The target was a bacterial GrpB family protein.

Target sequence: MKSVREIQLTPYNIAWEKEFSKEAATLTTIMSAQVLEVHHIGSTAVPGLSAKPIIDLLIEVKDIKKVDTYNQRMEQLGYEAKGENSIKGRRYFQKGGNERTHHVHIYEKGHPEINRHIWFRDYLRTHPDTAKEYETLKIELAHRYRFEPEKYVENKTNFIHKIDGLALKWRKGSSNKNRKDDLR

Starting minibinder sequence: VSNSDMARAIFDVLYEHGDEYDDPNELFEALIDRAIERLGLEGDPAAREFLEMLARAILDDDY

Modelled complex:
């Protein structure tokens, strides 16, 4: 098995917000006919959370099939087009090769993955004890399972799955509360 | 069947069969279907959901 890239977390860097904004502006300009909204997602979107310094962007578009017409322009920016890469209705791009800097996830408006990513981010932004728990786990996993990717992926995925469930319940609870307030 | 068993099965399938697939969508389905078969998890939607999350993390190189 090819050795995995060293798993190394960086303390939260305020520059990540600027790096997101810069890249979002560039991608919006390139895909202006299609882009509806660009979201900062993933761990670098959670202030105070240590993360691999990889900027995750989620782009909502009008028509996912039209995104393929931009592949050459994305490649000129240094992105590798990965197509759906296991998620139906996605277009996925990676920038930086082994020195990964950006991941771009593109979905047509209404795709269920959009809410999953946004709710995960928003939950961690509003629940700092959980965000700290996730950070502590990632640091421990990076040390303990540096050369055991199956154990790293298992434990990280298990926690993400838990958070996705908590985020869904939290969002439904907030929505029900908002509806009750509206009846006033 | 534990989450550790599922992770081990996914990585074993990847090691043994990953090079058989050029299309990541086909590899994704193969990872899941073969892991389910190895572990006897047919008809267990919760297990399938977790296996899908594992496979996606691997294929997105998101670790």
């Amino acid at each position: 098995m090819k050795s995995v890239r060293e798993i190394q977390l960086t303390p939260y860097n305020i520059a990540w917000e600027k790096e997101f904004s810069k890249e979002a502006a560039t991608l919006t300009t390139i895909m202006s006919a299609q882009v509806l909204e660009v979201h900062h997602i993933g761990s670098t979107a959670v202030p105070g959370l240590s993360a691999k310094p990889i900027i995750d962007l989620l782009i909502e578009v009008k028509d996912i099939k039209k995104v393929d017409t931009y592949n050459q322009r994305m490649e000129q920016l240094g992105y590798e087009a990965k197509g759906e890469n296991s998620i139906k209705g996605r277009r996925y791009f990676q920038k930086g090769g082994n020195e990964r800097t950006h991941h771009v996830h593109i979905y047509e408006k209404g795709h269920p993955e959009i809410n999953r990513h946004i709710w995960f981010r928003d939950y961690l932004r509003t629940h700092p004890d959980t965000a700290k728990e996730y950070e502590t786990l990632k640091i421990e996993l990076a040390h303990r399972y540096r050369f055991e990717p199956e154990k790293y992926v298992e434990n990280k995925t298990n926690f993400i799955h838990k958070i996705d469930g908590l985020a869904l319940k939290w969002r439904k609870g907030s929505s029900n509360k908002n509806r009750k307030d509206d009846l006033r | 069947v534990s989450n550790s068993d599922m992770a081990r099965a996914i990585f074993d399938v990847l090691y043994e069969h990953g090079d058989e697939y050029d299309d990541p969508n086909e590899l994704f389905e193969a990872l899941i279907d073969r892991a389910i078969e190895r572990l006897g998890l047919e008809g267990d939607p919760a297990a399938r959901e977790f296996l899908e999350m594992l496979a996606r993390a691997i294929l997105d190189d998101d670790y």

Every structure and binding outcome described here was predicted by computation, and none was measured.

Predicted binding after N25D was far weaker than that of the starting design. In the binder's second helix, Asn25 had hydrogen-bonded to target Glu84 and the backbone of Ser86. The mutant could not be placed reliably, but aspartate lacks the amide hydrogen-bond donor and may have been repelled by Glu84.

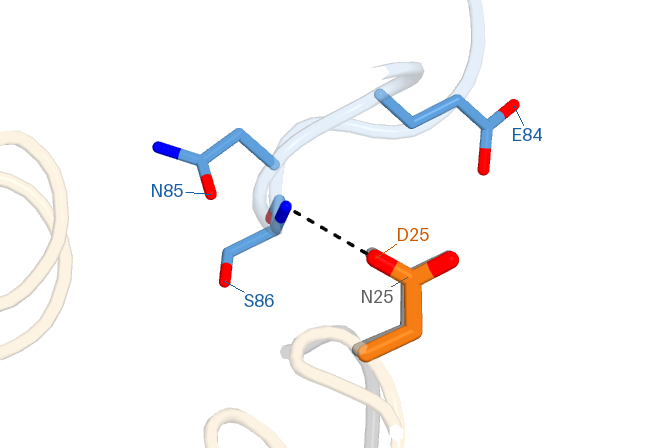
N25D is shown near Glu84, Asn85 and Ser86, with the old side chain gray, the new one orange and target residues blue. The close-ups each come from a single predicted structure, whose polar contacts are dashed; the text follows the consensus of the predictions, so the two can differ.

With N25S engineered into the starting design, the target was predicted to find it a looser partner. Serine only grazed target Glu84 and Ser86, probably being too short to reproduce the hydrogen bonds of asparagine. The starting design remained the current lead.

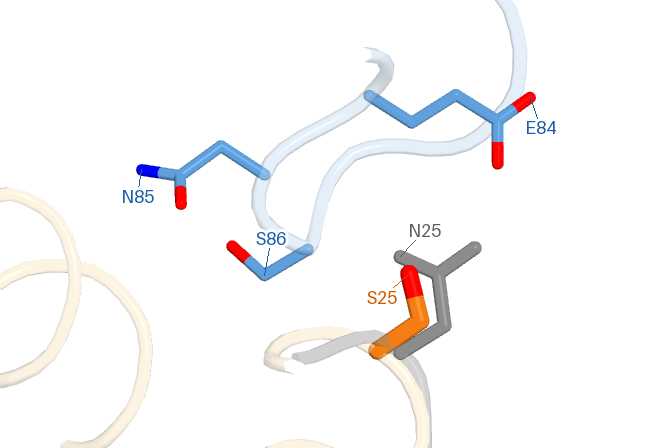
N25S is shown near target Glu84, Asn85 and Ser86.

For I58A+D60F+D62E, the computed binding verdict was favorable, and this mutant became the current lead. In the binder's third helix, Asp60 had engaged target Asn85, Arg90, Tyr92 and Gln94, whereas Phe60 rested against Ser86. In the following loop, Glu62 took over the hydrogen bond to Asn85 and the salt bridge to Arg90, giving up the backbone hydrogen bond between Asp62 and target Lys156. Ala58, like isoleucine, only brushed target Val153.

The binder also shifted. Its Arg56 gained a hydrogen bond to the Ser86 backbone and its Tyr63 met target Ile160, while its Pro24, Asn25 and Glu49 lost contact with target Asn85, Glu84 and His161, respectively. No single replacement could be credited.

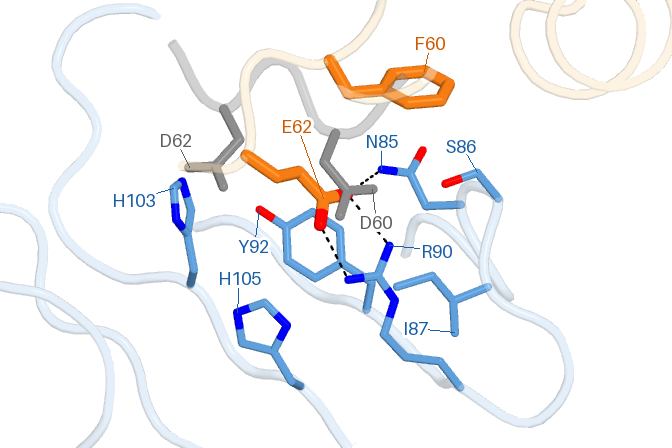
D60F and D62E are shown with target residues including Asn85, Ser86, Arg90 and Tyr92.

The modelled affinity conferred by R56W+A58I trailed that of the current lead by a wide margin. Binder Arg56, in the third helix, had hydrogen-bonded to target Ser86 and lain against Ile87, a role that a rigid indole might fill poorly. Position 58 merely regained its original residue, but no dependable complex emerged and the two effects could not be separated.

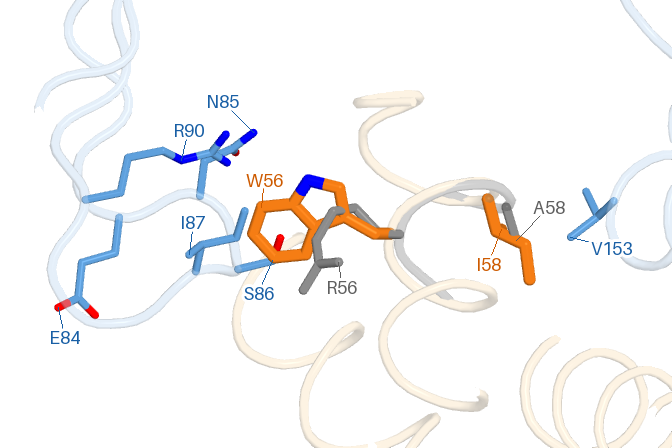
R56W+A58I is overlaid on the earlier design's pose, near target Ser86, Ile87 and Val153.

After N3F+N25E+F50R, the binder was expected to hold the target far more loosely than the current lead did. In the first helix, Phe3 lay against target Glu154, Thr157 and Asn158 but lacked the hydrogen bond from Asn3 to Asn158. Binder Glu25 bonded to the backbone of target Asn85 and Ser86. In the third helix, Phe50 had covered target Thr157, Asn158 and His161, whereas Arg50 scarcely reached His161, so lost packing plausibly contributed.

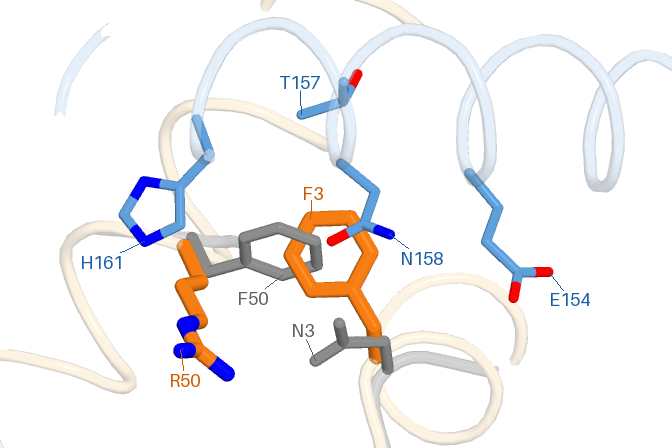
N3F and F50R are shown with target Glu154, Thr157, Asn158 and His161.

Binding after S4R+F50T was computed to be much weaker, with no trustworthy placement on the target. Binder Ser4, in the first helix, had hydrogen-bonded to target Glu154 through both backbone and side chain. Arginine may have been too long for that arrangement despite its complementary charge, and threonine too small to replace the Phe50 ring.

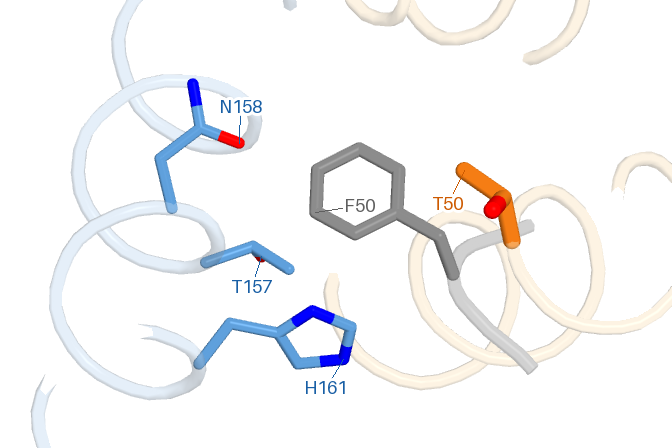
F50T is shown with target Thr157, Asn158 and His161.

Once F28L+A58M+D61W was introduced, the target was predicted to find the binder a much looser partner. Binder Phe28, in the second helix, had leaned on target Ser86. Ala58 had only skimmed target Val153, as had loop residue Asp61 with target Lys52 and Lys156. Added bulk at these marginal positions may have been disruptive, although the mutant's position was too uncertain to tell.

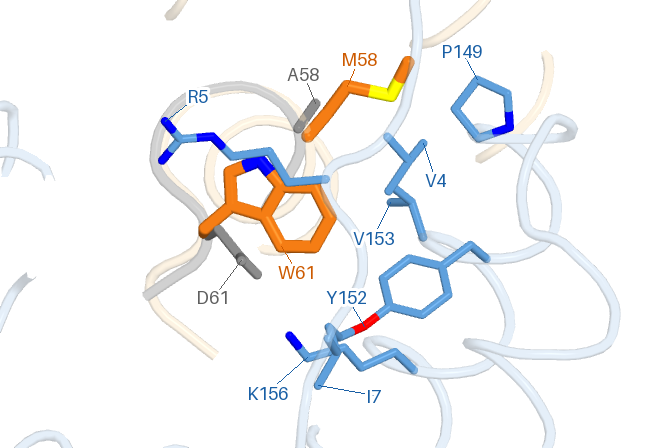
D61W and A58M are shown with target residues including Tyr152, Val153 and Lys156.

For A46E, the predicted binding verdict was favorable, and the replacement was carried forward. Neither alanine nor glutamate at this third-helix position made persistent contact with the target, so the contacts did not explain the gain.

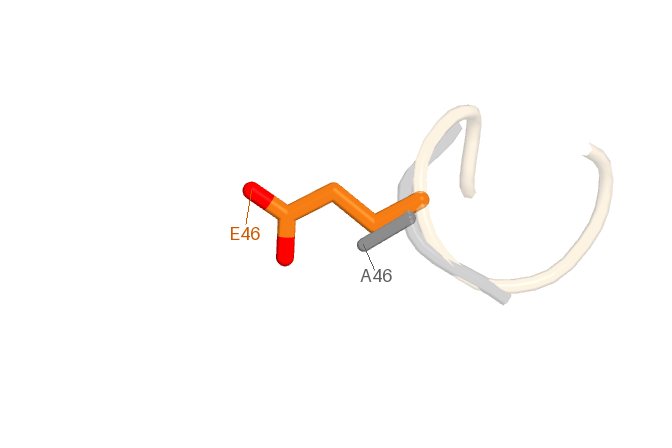
A46E is shown with no target residue close enough to be drawn.

The computed affinity conferred by S4Y+F11K fell far short of that of the current lead. Binder Phe11, in the first helix, had packed against target Met1, Pro149, Glu150 and Val153. Lysine probably suited this largely nonpolar patch poorly, and tyrosine may have disturbed the bonds between binder Ser4 and target Glu154. No reliable complex was available to check either inference.

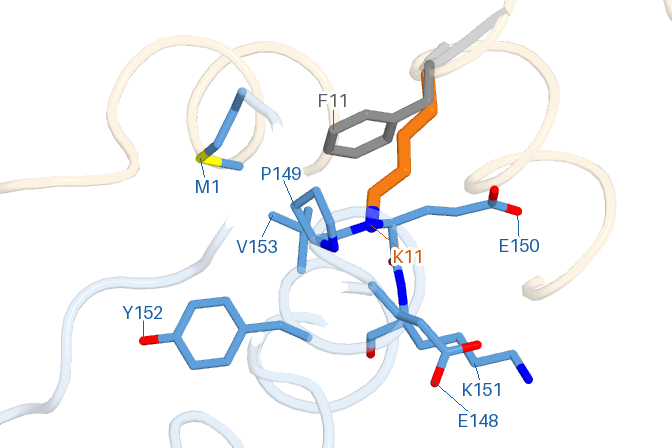
F11K is overlaid on the earlier design's pose, near target Met1, Pro149, Glu150 and Val153.

After A7Q+F50S+Y63N, the modelled hold on the target was far looser than that of the current lead, and the binding geometry was unresolved. Binder Ala7, in the first helix, had sat against target Glu154, and Phe50 against Thr157 and His161. The binder's terminal Tyr63 had contacted target Arg116, Lys156 and Ile160. Removing two aromatic rings and enlarging a small interface residue could each have been costly.

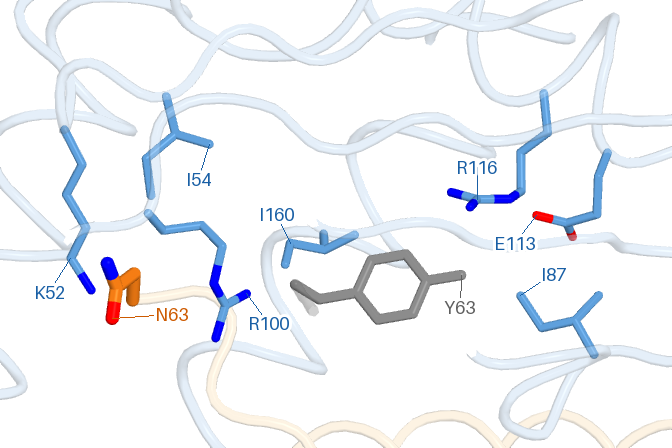
Y63N is overlaid on the earlier design's pose, with target residues including Arg116 and Ile160.

Predicted binding after S2T+L41V+A57Q was stronger, and all three replacements entered the current lead. Binder loop positions 2 and 41 had no lasting target contact before or after. In the third helix, Gln57 lightly touched target Lys156 as well as Val153 and Thr157, which alanine had already approached. Its longer reach may have helped, but such faint contacts offered little explanation.

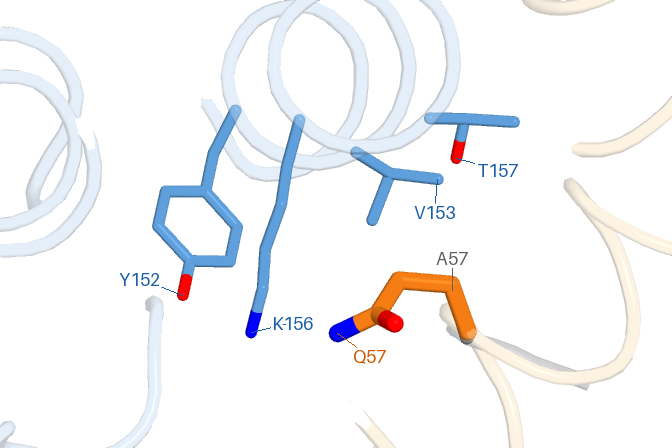
A57Q is shown with target Tyr152, Val153, Lys156 and Thr157.

With F28W built in, the binder was expected to be a looser partner for the target. Tryptophan still lay against target Ser86, but binder Arg56 lost its hydrogen bond to the backbone of that residue. The larger ring may therefore have disturbed the fit around this target loop.

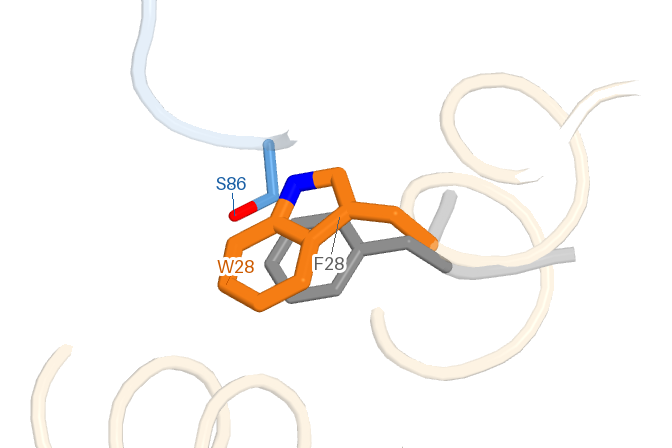
F28W is shown with target Ser86.

For F50R+M53Y+R56K, the modelled binding verdict was strongly unfavorable. Along the binder's third helix, Arg50 hydrogen-bonded to target Asn158 and touched His161 but no longer covered Thr157. Tyr53 kept the methionine's contacts with target Thr157, Ile160 and His161 and added a hydrogen bond to Asp164. Lys56 retained target Ile87 and formed a salt bridge with Glu113, but lost the Ser86 backbone and approached the like-charged Arg116.

Elsewhere, binder Pro24 and Asn25 gained contacts, while Arg8, Glu62 and Tyr63 lost hydrogen bonds. The new interactions apparently did not compensate for those surrendered.

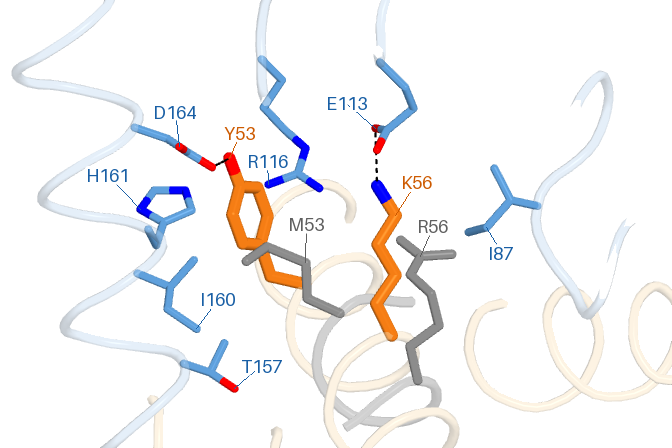
M53Y and R56K are shown with target residues including Ile87, Glu113, Arg116 and Asp164.

The predicted affinity conferred by Y15E+D61E exceeded that of the current lead, which this mutant replaced. Position 15, in the binder's first helix, had no stable target contact in either form, and Glu61 gave up the salt bridge that Asp61 had by then formed with target Lys156. Binder Glu49 gained a salt bridge to target Arg116, while Tyr63 lost its hydrogen bond to that residue and binder Arg8 its backbone bond to target Glu150. The benefit was presumably indirect.

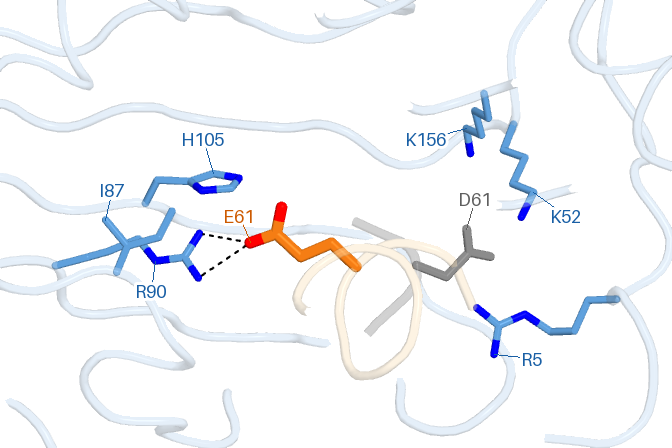
D61E is shown with target residues including Lys52, Arg90 and Lys156.

After E61I, the binder was computed to hold the target far more loosely than the current lead did. Isoleucine settled against target Tyr152, whereas glutamate had had no steady partner, but binder Arg56 lost a hydrogen bond to target Ser86 and Phe60 lost its packing there. The new hydrophobic contact may have drawn the end of the binder away from that loop.

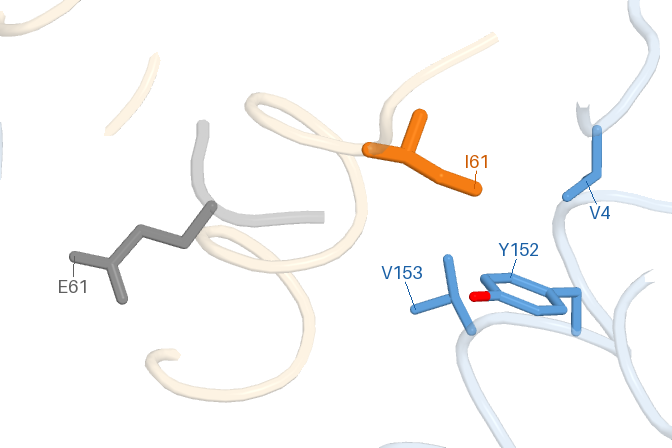
E61I is shown near target Val4, Tyr152 and Val153, with the old binder overlaid on the new pose.

Binding after F11K+N25S+F60Y was predicted to be far weaker, and no credible arrangement of the complex was found. Binder Phe11 had covered target Pro149, Glu150 and Val153, Asn25 had bonded to the Ser86 backbone, and Phe60 had rested on Asn85 and Ser86. N25S had already been unfavorable alone and F11K in combination, but the effect of the added hydroxyl at position 60 remained unknown.

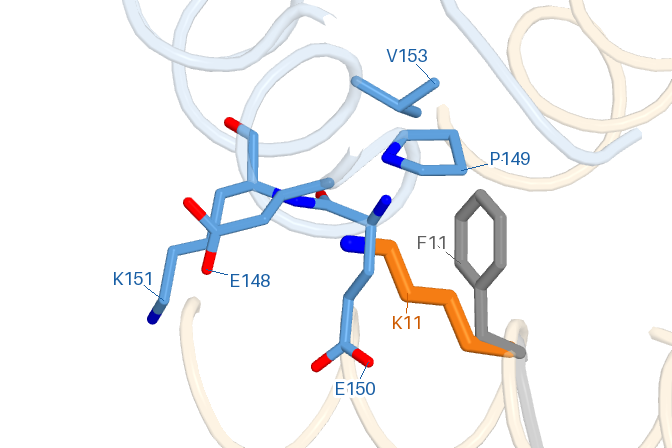
F11K is overlaid on the earlier design's pose, near target Pro149, Glu150 and Val153.

The best design overall carried S2T+Y15E+L41V+A46E+A57Q+I58A+D60F+D61E+D62E. Its interface was modelled with confidence, and its predicted binding was far stronger than that of the starting design.

Final sequence: VTNSDMARAIFDVLEEHGDEYDDPNELFEALIDRAIERLGVEGDPEAREFLEMLARQALFEEY

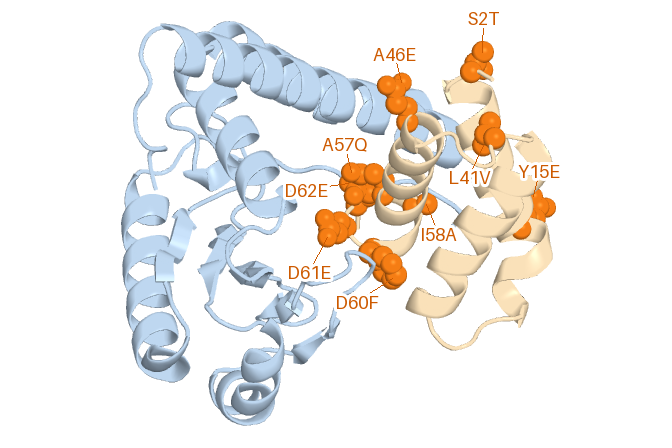
The final complex is shown with the target pale blue, the binder pale orange and the side chains that differ from the start as orange spheres.

The predictions favored a binder that engaged two parts of the target. Along the helical surface from Pro149 to His161, the preferred design packed nonpolar side chains, namely binder Ala7, Phe11, Phe50, Met53 and Leu54, with Gln57 also meeting target Val153. The small polar binder residues Asn3 and Ser4 hydrogen-bonded to target Asn158 and Glu154, respectively. At the target loop from Asn85 to Ile87, the predictions favored hydrogen-bond donors of sufficient reach, binder Asn25 and Arg56, beside phenylalanines at positions 28 and 60. Binder Glu49 paired with target Arg116, and glutamates at positions 15, 46 and 61 accompanied gains without steady contacts of their own.

The predictions argued against shortening Asn25 or making it acidic, enlarging Phe28, and placing a hydrophobic residue at position 61. Every mutant that replaced Ser4, Phe11, Phe50 or Arg56 also fared far worse, although each carried other replacements too. Once the hold on the target's Ser86 loop was established, they favored preserving it over adding contacts at its expense.